# Designing a nanobody for a charged, aromatic and loop-lined site on a yeast thioredoxin-domain protein

Some binding sites offer one greasy pocket to fill. This one asks for several kinds of chemistry at once. Two neighboring phenylalanines give it an aromatic patch, lysines and an arginine add positive charge, and a loop brings acidic side chains and exposed backbone. A binder has to satisfy all of these with side chains that do not get in each other's way.

The target is a thioredoxin domain-containing protein from Saccharomycetales, and the binder is a nanobody. The structures are modelled, and every effect reported here rests on an interface score computed from them, not on a laboratory measurement. Residues are numbered sequentially along each chain shown, not by an antibody scheme.

Target sequence: MYSLARSIPRVQLTANVFRNSLRTYVAVGDKIPHTTVYEGSPGNEVDLAEETASGKSIVIGVPGAFSPGCSKSHVPGFIKNVRAFNDKGYQKFFVVAVNDAFVTKAWGDQLLESIAGQQIRFIADPSGAFTKDLDLLFDASKFFGNERSKRYALIVEDGEVKKTFVEPDNTSVEVSSAAKVLDEA

Starting nanobody: EVQLVESGGGLVEAGGSLRLSCVASGLTPSTYYMAWFRQVPGQEREFVSHINLDRGITYYADSVKGRFTISRDNAKNAMYLQMNELKPDDTAVYYCAAGDSFDSSPSDPDNMDFWGQGTQVTVSS

Folding the sequences together gives this model.
Amino acid sequence: MYSLARSIPRVQLTANVFRNSLRTYVAVGDKIPHTTVYEGSPGNEVDLAEETASGKSIVIGVPGAFSPGCSKSHVPGFIKNVRAFNDKGYQKFFVVAVNDAFVTKAWGDQLLESIAGQQIRFIADPSGAFTKDLDLLFDASKFFGNERSKRYALIVEDGEVKKTFVEPDNTSVEVSSAAKVLDEA
Amino acid sequence: EVQLVESGGGLVEAGGSLRLSCVASGLTPSTYYMAWFRQVPGQEREFVSHINLDRGITYYADSVKGRFTISRDNAKNAMYLQMNELKPDDTAVYYCAAGDSFDSSPSDPDNMDFWGQGTQVTVSS
């Protein structure tokens, strides 16, 4: 029994269509996982599935706290646009990094110079388990020394992923920027 | 030192095609992106396309998506921009740029470290 191959065409007899999963990461319709993450300190557990279970939320993944794209472009874009997102009903914002909670707290404190950005919570995924459950880890050993989160944004409504914005090259700030997300929110 | 030399610009009728080339020399292992930008006199440089030198991942400005194709030839240290279905609004000086732009926005000209001198593209109506 043969079926269509997406990368190498073949001449095939008729057959039952087999289904390949082409997903390489979280998809529209998926739920936010219950995987434990942390906020503010290693002892302060957070369940993002519970935090996003009702209402409209934005979940933002970054390759690393304090890195240039995360600190100068990606997260500041969301800070600057919080009120525009609020006008569309989005009240909760979570920035997730594969870092420990001491790092993410210090980073968040540095970035939140304005009152408008205070709706943005900085979340530590120190083991990468939450990011792995979204299938959004990548091997960043060359630059960060370990696996890190791909850069992404998720539009989440009532616990369900409605749109995904995942950087094809894992790290640039292009498709997942606040402007792009806001335009489709 | 890093040198970027563009070529392939010229005059073309609307609907036509051009292929721009950028030959690079002196690139270091820390150079992670190459990109095309364009500029109309009196305006800021506008992002056109970039390519990741590690995996060849490409990204395009919305205004050129589907019409322009960026590519590279690592053996020749060259980057290309195939421009199809050209419009008068594509008239500009086209610049090749390079930078380490890892974990940043290569579509922001402020994140590019090296620039070519530019090649003029003029699209007549």

In the starting model, the binder's CDR1 placed Tyr32 on the target's Phe143 and hydrogen-bonded Tyr33 to Asp169. From CDR2, His50 and Tyr59 met Glu174, while Ile57 packed on Pro168 and Asp169. Framework residue Asp62 paired with Lys180. CDR3 did the most: Phe102 packed on Phe143, Phe144 and Thr171, Asp103 formed a salt bridge with Arg151, and residues 104 to 107 ran along Val173, Ser172 and Glu174.

## CDR2 and CDR3 across the loop

The first candidate carried Ile57Met/Pro106Lys. Ile57, in CDR2, had packed on the target's Pro168 and Asp169, and Pro106, in CDR3, on Ser172. The pair was predicted to impair binding strongly, so the starting design remained the working design. The model found no placement it could trust, so the new contacts cannot be read. Swapping compact nonpolar side chains for a flexible one and a charged one may have cost packing, but the two effects cannot be separated.

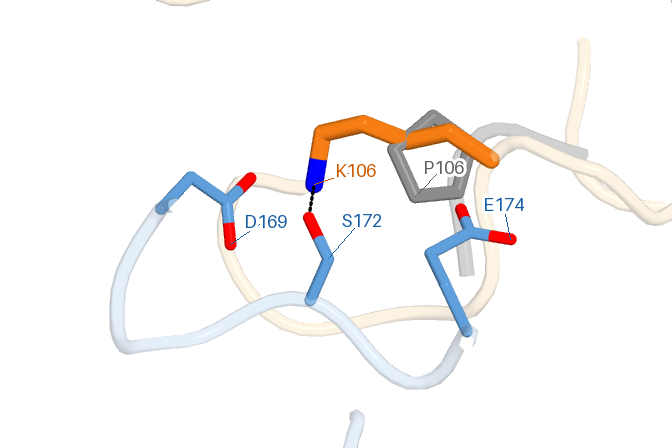
Close-up of Pro106Lys near the target's Asp169, Ser172 and Glu174, with the old side chain in gray, the new one in orange and the target's residues in blue. Here and below, any dashes link polar atoms that lie close in one sampled model; only those that persist from model to model count as bonds in the text.

Next came His50Gln/Phe102Ile. His50 had hydrogen-bonded to and packed on the target's Glu174, while Phe102 covered Phe143, Phe144 and Thr171. This candidate scored far below the working design, which stayed unchanged. Again the pose was too uncertain to show what replaced those contacts. Isoleucine is nonpolar but has no aromatic ring to set against the phenylalanines, a plausible part of the loss, though the glutamine may share the blame.

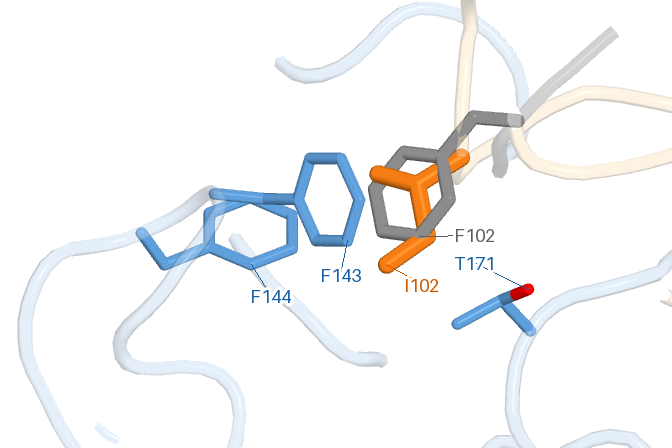
Close-up of Phe102Ile beside the target's Phe143, Phe144 and Thr171.

## CDR3 alongside Val173

Ser104Gly was tried alone. Ser104 had joined the target's Val173 through a hydrogen bond between the two backbones, with no listed contact from its side chain. The edit was expected to reduce affinity, and it was not kept. No reliable pose emerged. Since glycine still has a backbone that could make this bond, the contacts do not explain the drop.

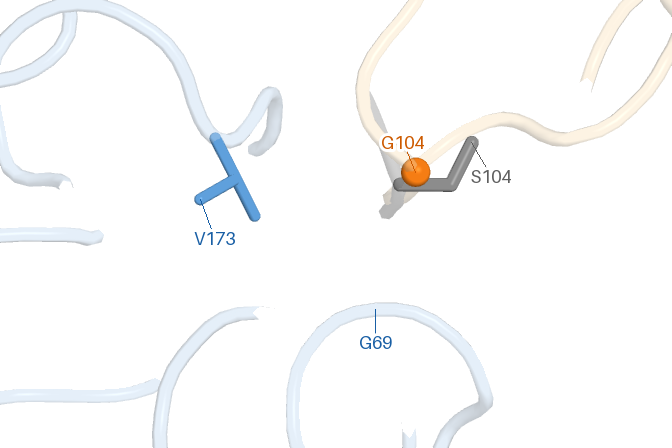
Close-up of Ser104Gly near the target's Gly69 and Val173.

One position along, the edit was Ser105Met. The serine's side chain had hydrogen-bonded to the backbone of Val173. This candidate was predicted to improve binding and became the working design. Met105 packed on the target's Ser73 and Val173. Elsewhere, the binder's Tyr33 now packed on Ser172, Asn52 packed on Asp169, and Arg55 hydrogen-bonded to the backbone of Pro168. A long nonpolar side chain probably suits Val173 better than a small polar one.

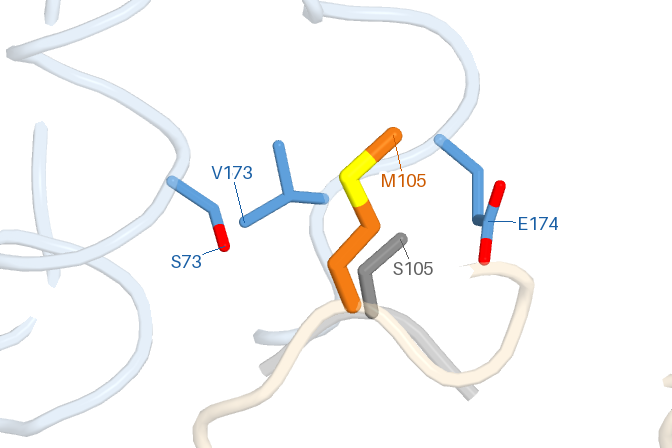
Close-up of Ser105Met near the target's Ser73, Val173 and Glu174.

## CDR2 over Pro168 and Asp169

Ile57Val returned to the CDR2 residue that packed on the target's Pro168 and Asp169, this time with a smaller change. The candidate scored above the working design and replaced it. Val57 kept both packing contacts, while the neighboring Arg55 lost its hydrogen bond to the backbone of Pro168. Nothing in these contacts accounts for the gain, but they do show that the shorter side chain still covered the same surface.

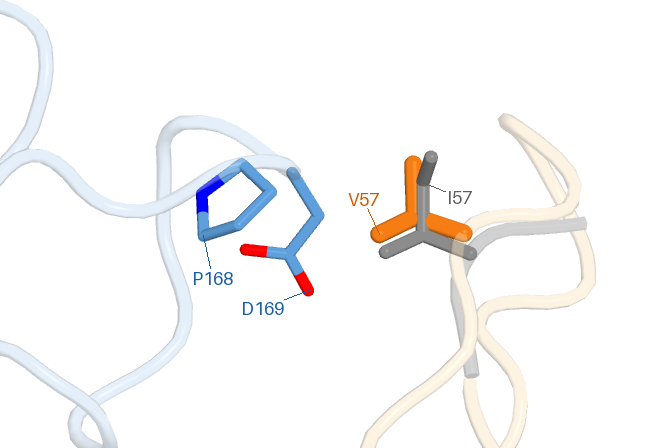
Close-up of Ile57Val over the target's Pro168 and Asp169.

Arg55Ser came next. With that hydrogen bond gone, Arg55 had only packed on the target's Asp169. The edit was expected to enhance affinity, and it was carried forward. Ser55 made only slight contact with Asp169, so the improvement came despite a smaller local interface. The contacts offer no clear reason; they suggest only that the arginine was dispensable here.

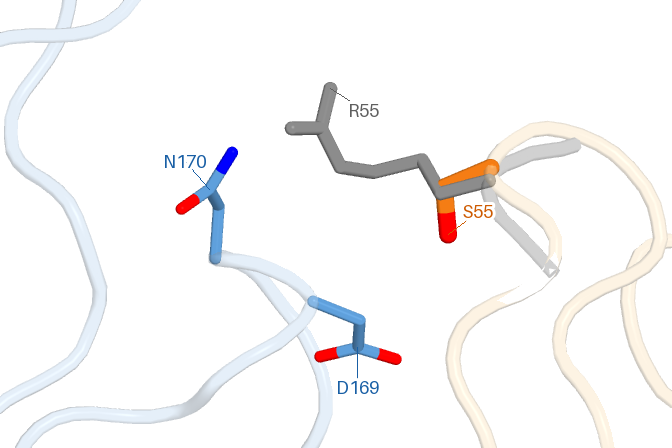
Close-up of Arg55Ser near the target's Asp169 and Asn170.

## Tyrosines, Ser101 and the charge at Lys142

Tyr33Asn changed a CDR1 residue that, by this stage, hydrogen-bonded to the target's Asp169 and Thr171 and packed on Ser172. Predicted binding fell sharply, and the working design stood. Asn33 only grazed Ser172. The damage spread as well: Tyr32 no longer packed on Phe143, Phe102 lost a backbone hydrogen bond to Thr171, and Asp103 lost its packing on that same threonine. Asparagine is polar but smaller than tyrosine and has no ring, which likely left it unable to replace these contacts.

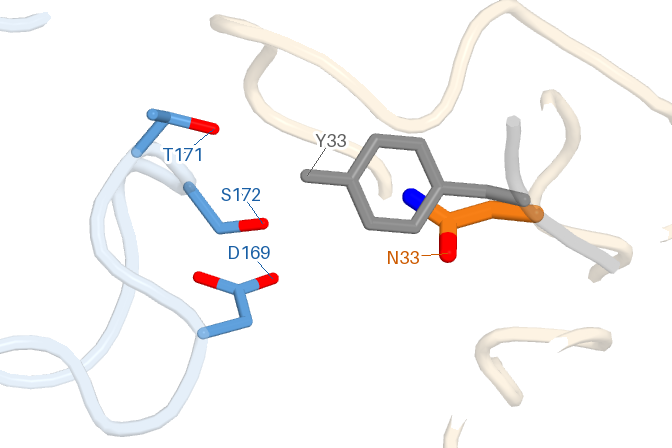
Close-up of Tyr33Asn near the target's Asp169, Thr171 and Ser172.

Ser101Ala altered a CDR3 residue with only a marginal contact, to the target's Pro68. The candidate was nonetheless predicted to impair binding severely and was set aside. Ala101 lightly touched Thr171 and Ser172 instead. Asp103 gained a backbone hydrogen bond to Thr171, and Ser104 a hydrogen bond to Ser172, but Tyr32 lost its packing on Phe143 and Tyr33 lost its bonds to Asp169 and Thr171. Those lost tyrosine contacts, more than anything Ser101 itself touched, probably explain the result.

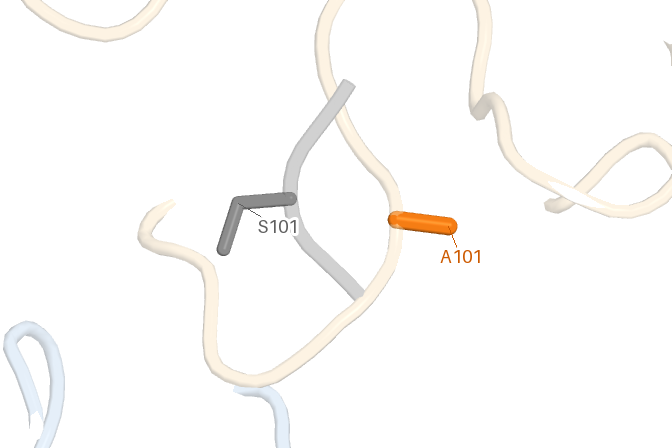
Close-up of Ser101Ala, with the old binder laid onto the new pose; no target residue is close enough to be drawn.

Tyr33Ser/Tyr59Ile changed two tyrosines together. Tyr33 made the contacts already described, and Tyr59, in CDR2, packed on the target's Glu174. The candidate scored far below the working design, which was retained. Its pose was not dependable enough to read. Serine, like asparagine, lacks the aromatic ring, so the loss at position 33 fits the earlier result; how much Tyr59Ile added is unknown.

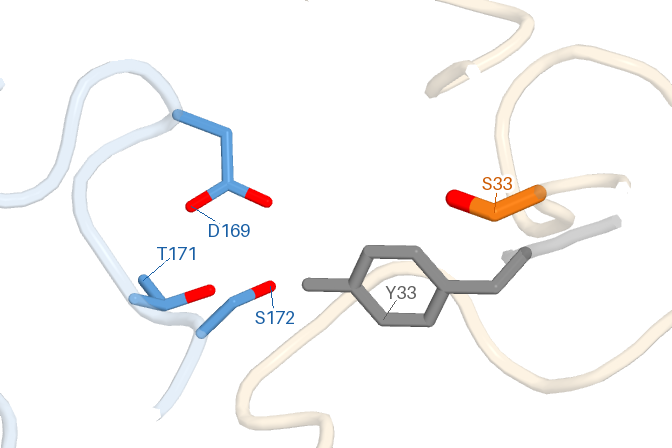
Close-up of Tyr33Ser near the target's Asp169, Thr171 and Ser172.

Asp54Ile/Ser101Ala paired a CDR2 edit with the alanine seen before. Asp54 had formed a salt bridge with the target's Lys142, and Ser101 had its faint contact with Pro68. A large loss of affinity was predicted, leaving the working design in place. Ile54 made little contact with Lys142, Ala101 had no lasting contact, and Tyr33 lost its hydrogen bond to Thr171. Isoleucine has no charge to offer the lysine, but Ser101Ala had already scored far lower alone, so the share due to Asp54Ile stays open.

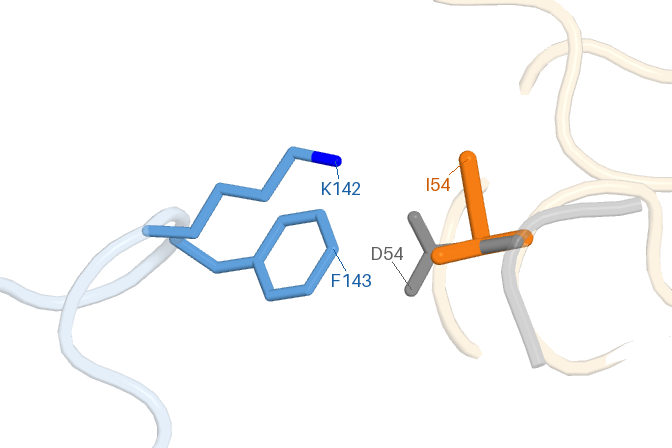
Close-up of Asp54Ile near the target's Lys142 and Phe143.

## CDR3 at Glu174 and the phenylalanine pair

Ser107Gly tested a CDR3 residue that hydrogen-bonded to the target's Glu174 through both its backbone and its side chain. The prediction was a steep drop in binding, and the edit was not adopted. No trustworthy pose was available. Glycine has no side chain with which to make the second of those bonds, a likely contributor.

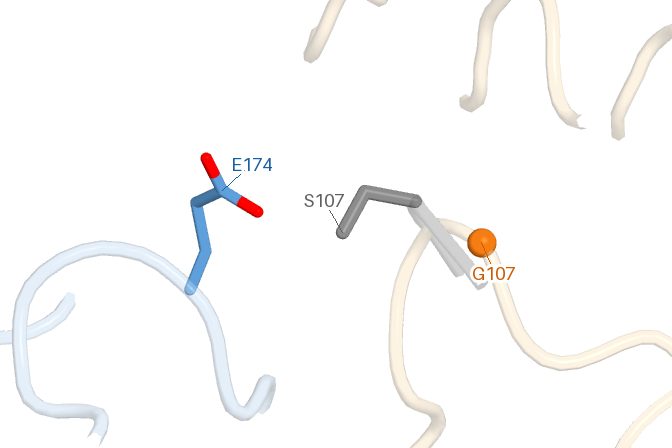
Close-up of Ser107Gly near the target's Glu174.

Phe102Leu/Met105Phe changed two CDR3 residues. Phe102 packed on the target's Phe143, Phe144 and Thr171, with a backbone hydrogen bond to Thr171, while Met105 packed on Ser73 and Val173. The pair was expected to reduce affinity greatly, so both original residues stayed. The new contacts could not be assigned with confidence. Leucine, like the isoleucine tried earlier, is nonpolar without being aromatic, which may matter beside two phenylalanines, but the bulkier Phe105 could also be at fault.

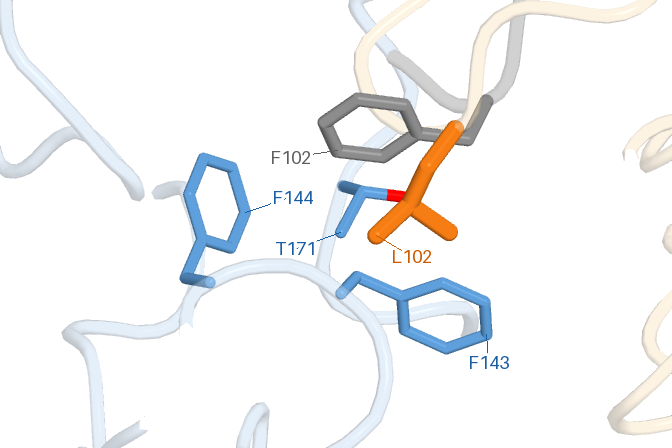
Close-up of Phe102Leu beside the target's Phe143, Phe144 and Thr171.

## CDR3 from Gly99 to Ser107

Gly99Leu/Ser104Gly brought back the glycine at position 104, now with a partner. Gly99 had no steady contact with the target, and Ser104 still held its backbone-to-backbone hydrogen bond with Val173. Together the edits were predicted to improve binding, and the pair entered the working design. Gly104 kept that bond, Leu99 still made no steady contact, and Pro106 lost its packing on Ser172. The contacts do not explain the gain. Nor can Leu99 take the credit, because the background had also changed since Ser104Gly was tried alone.

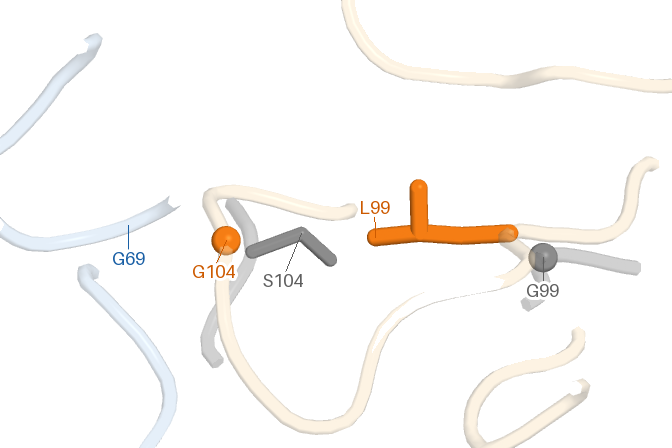
Close-up of Ser104Gly and Gly99Leu, with the target's Gly69 drawn.

Ser107Tyr revisited the residue that bonded twice to the target's Glu174. The candidate scored far below the working design and was dropped. Tyr107 packed on Glu174 but made neither hydrogen bond. Pro106 regained its packing on Ser172, while Asp103 lost its packing on Pro68. The larger side chain probably traded specific polar contacts for less useful packing.

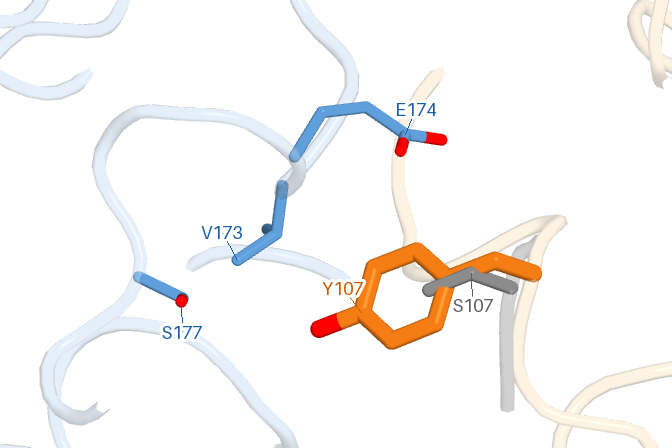
Close-up of Ser107Tyr near the target's Val173, Glu174 and Ser177.

Gly104Lys put a long, charged side chain where the glycine had just been accepted. Gly104 had met Val173 through its backbone alone. The edit was predicted to impair binding, and the glycine stayed. Lys104 kept the backbone bond and packed on the target's Pro68, and Pro106 packed on Ser172 and Glu174, but Tyr33 lost its hydrogen bond to Thr171. That loss may have outweighed the added packing.

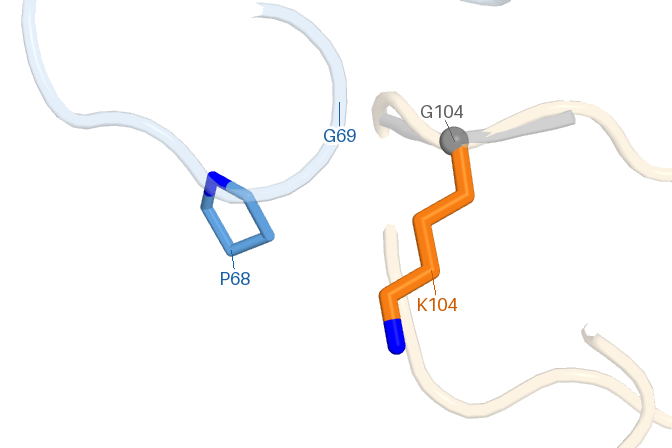
Close-up of Gly104Lys near the target's Pro68 and Gly69.

## The finished interface

The best design overall was therefore the one carrying Arg55Ser, Ile57Val, Gly99Leu, Ser104Gly and Ser105Met, and it was predicted to bind far better than the starting nanobody.

Final nanobody: EVQLVESGGGLVEAGGSLRLSCVASGLTPSTYYMAWFRQVPGQEREFVSHINLDSGVTYYADSVKGRFTISRDNAKNAMYLQMNELKPDDTAVYYCAALDSFDGMPSDPDNMDFWGQGTQVTVSS

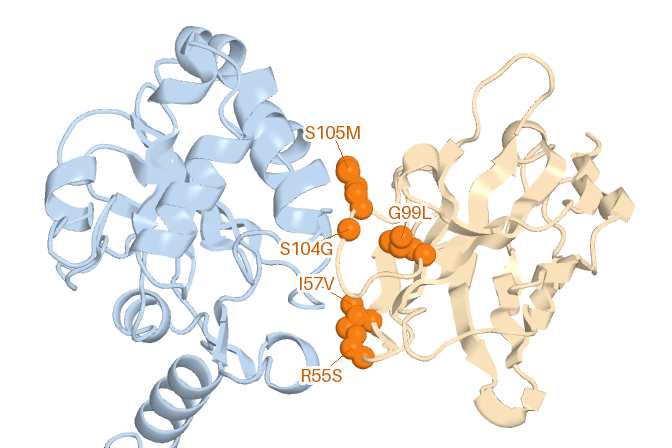
The whole final complex, with the target in pale blue, the binder in pale orange and the side chains that differ from the start as orange spheres.

## What this target wants from a binder

The predictions favor a tyrosine at binder position 33, where it can reach the target's Asp169, Thr171 and Ser172; both smaller polar replacements fared badly, though serine was tried only alongside another edit. They also favor a serine at 107, whose side chain and backbone both bond to Glu174. Neither glycine nor tyrosine served there.

Against Phe143 and Phe144, keeping an aromatic Phe102 looks wise, although its replacements never came alone. Near Val173, a nonpolar methionine at 105 was favored over serine. Position 57 calls for a compact nonpolar side chain over Pro168 and Asp169, with valine preferred to isoleucine.

Some advice is less certain. Asp54 opposite Lys142 and Asp103 opposite Arg151 make sensible charge pairs, but the first was tested only in combination and the second not at all. His50 and Tyr59, both at Glu174, also lack a test of their own. At 104, glycine was favored only together with Leu99, and lysine was not.

What to avoid is trimming Tyr33, filling position 107 with bulk, or assuming that a residue with few contacts is free to change. Ser101 barely met the target, yet its replacement by alanine was predicted to be very costly, while Arg55 touched more and was better replaced by serine.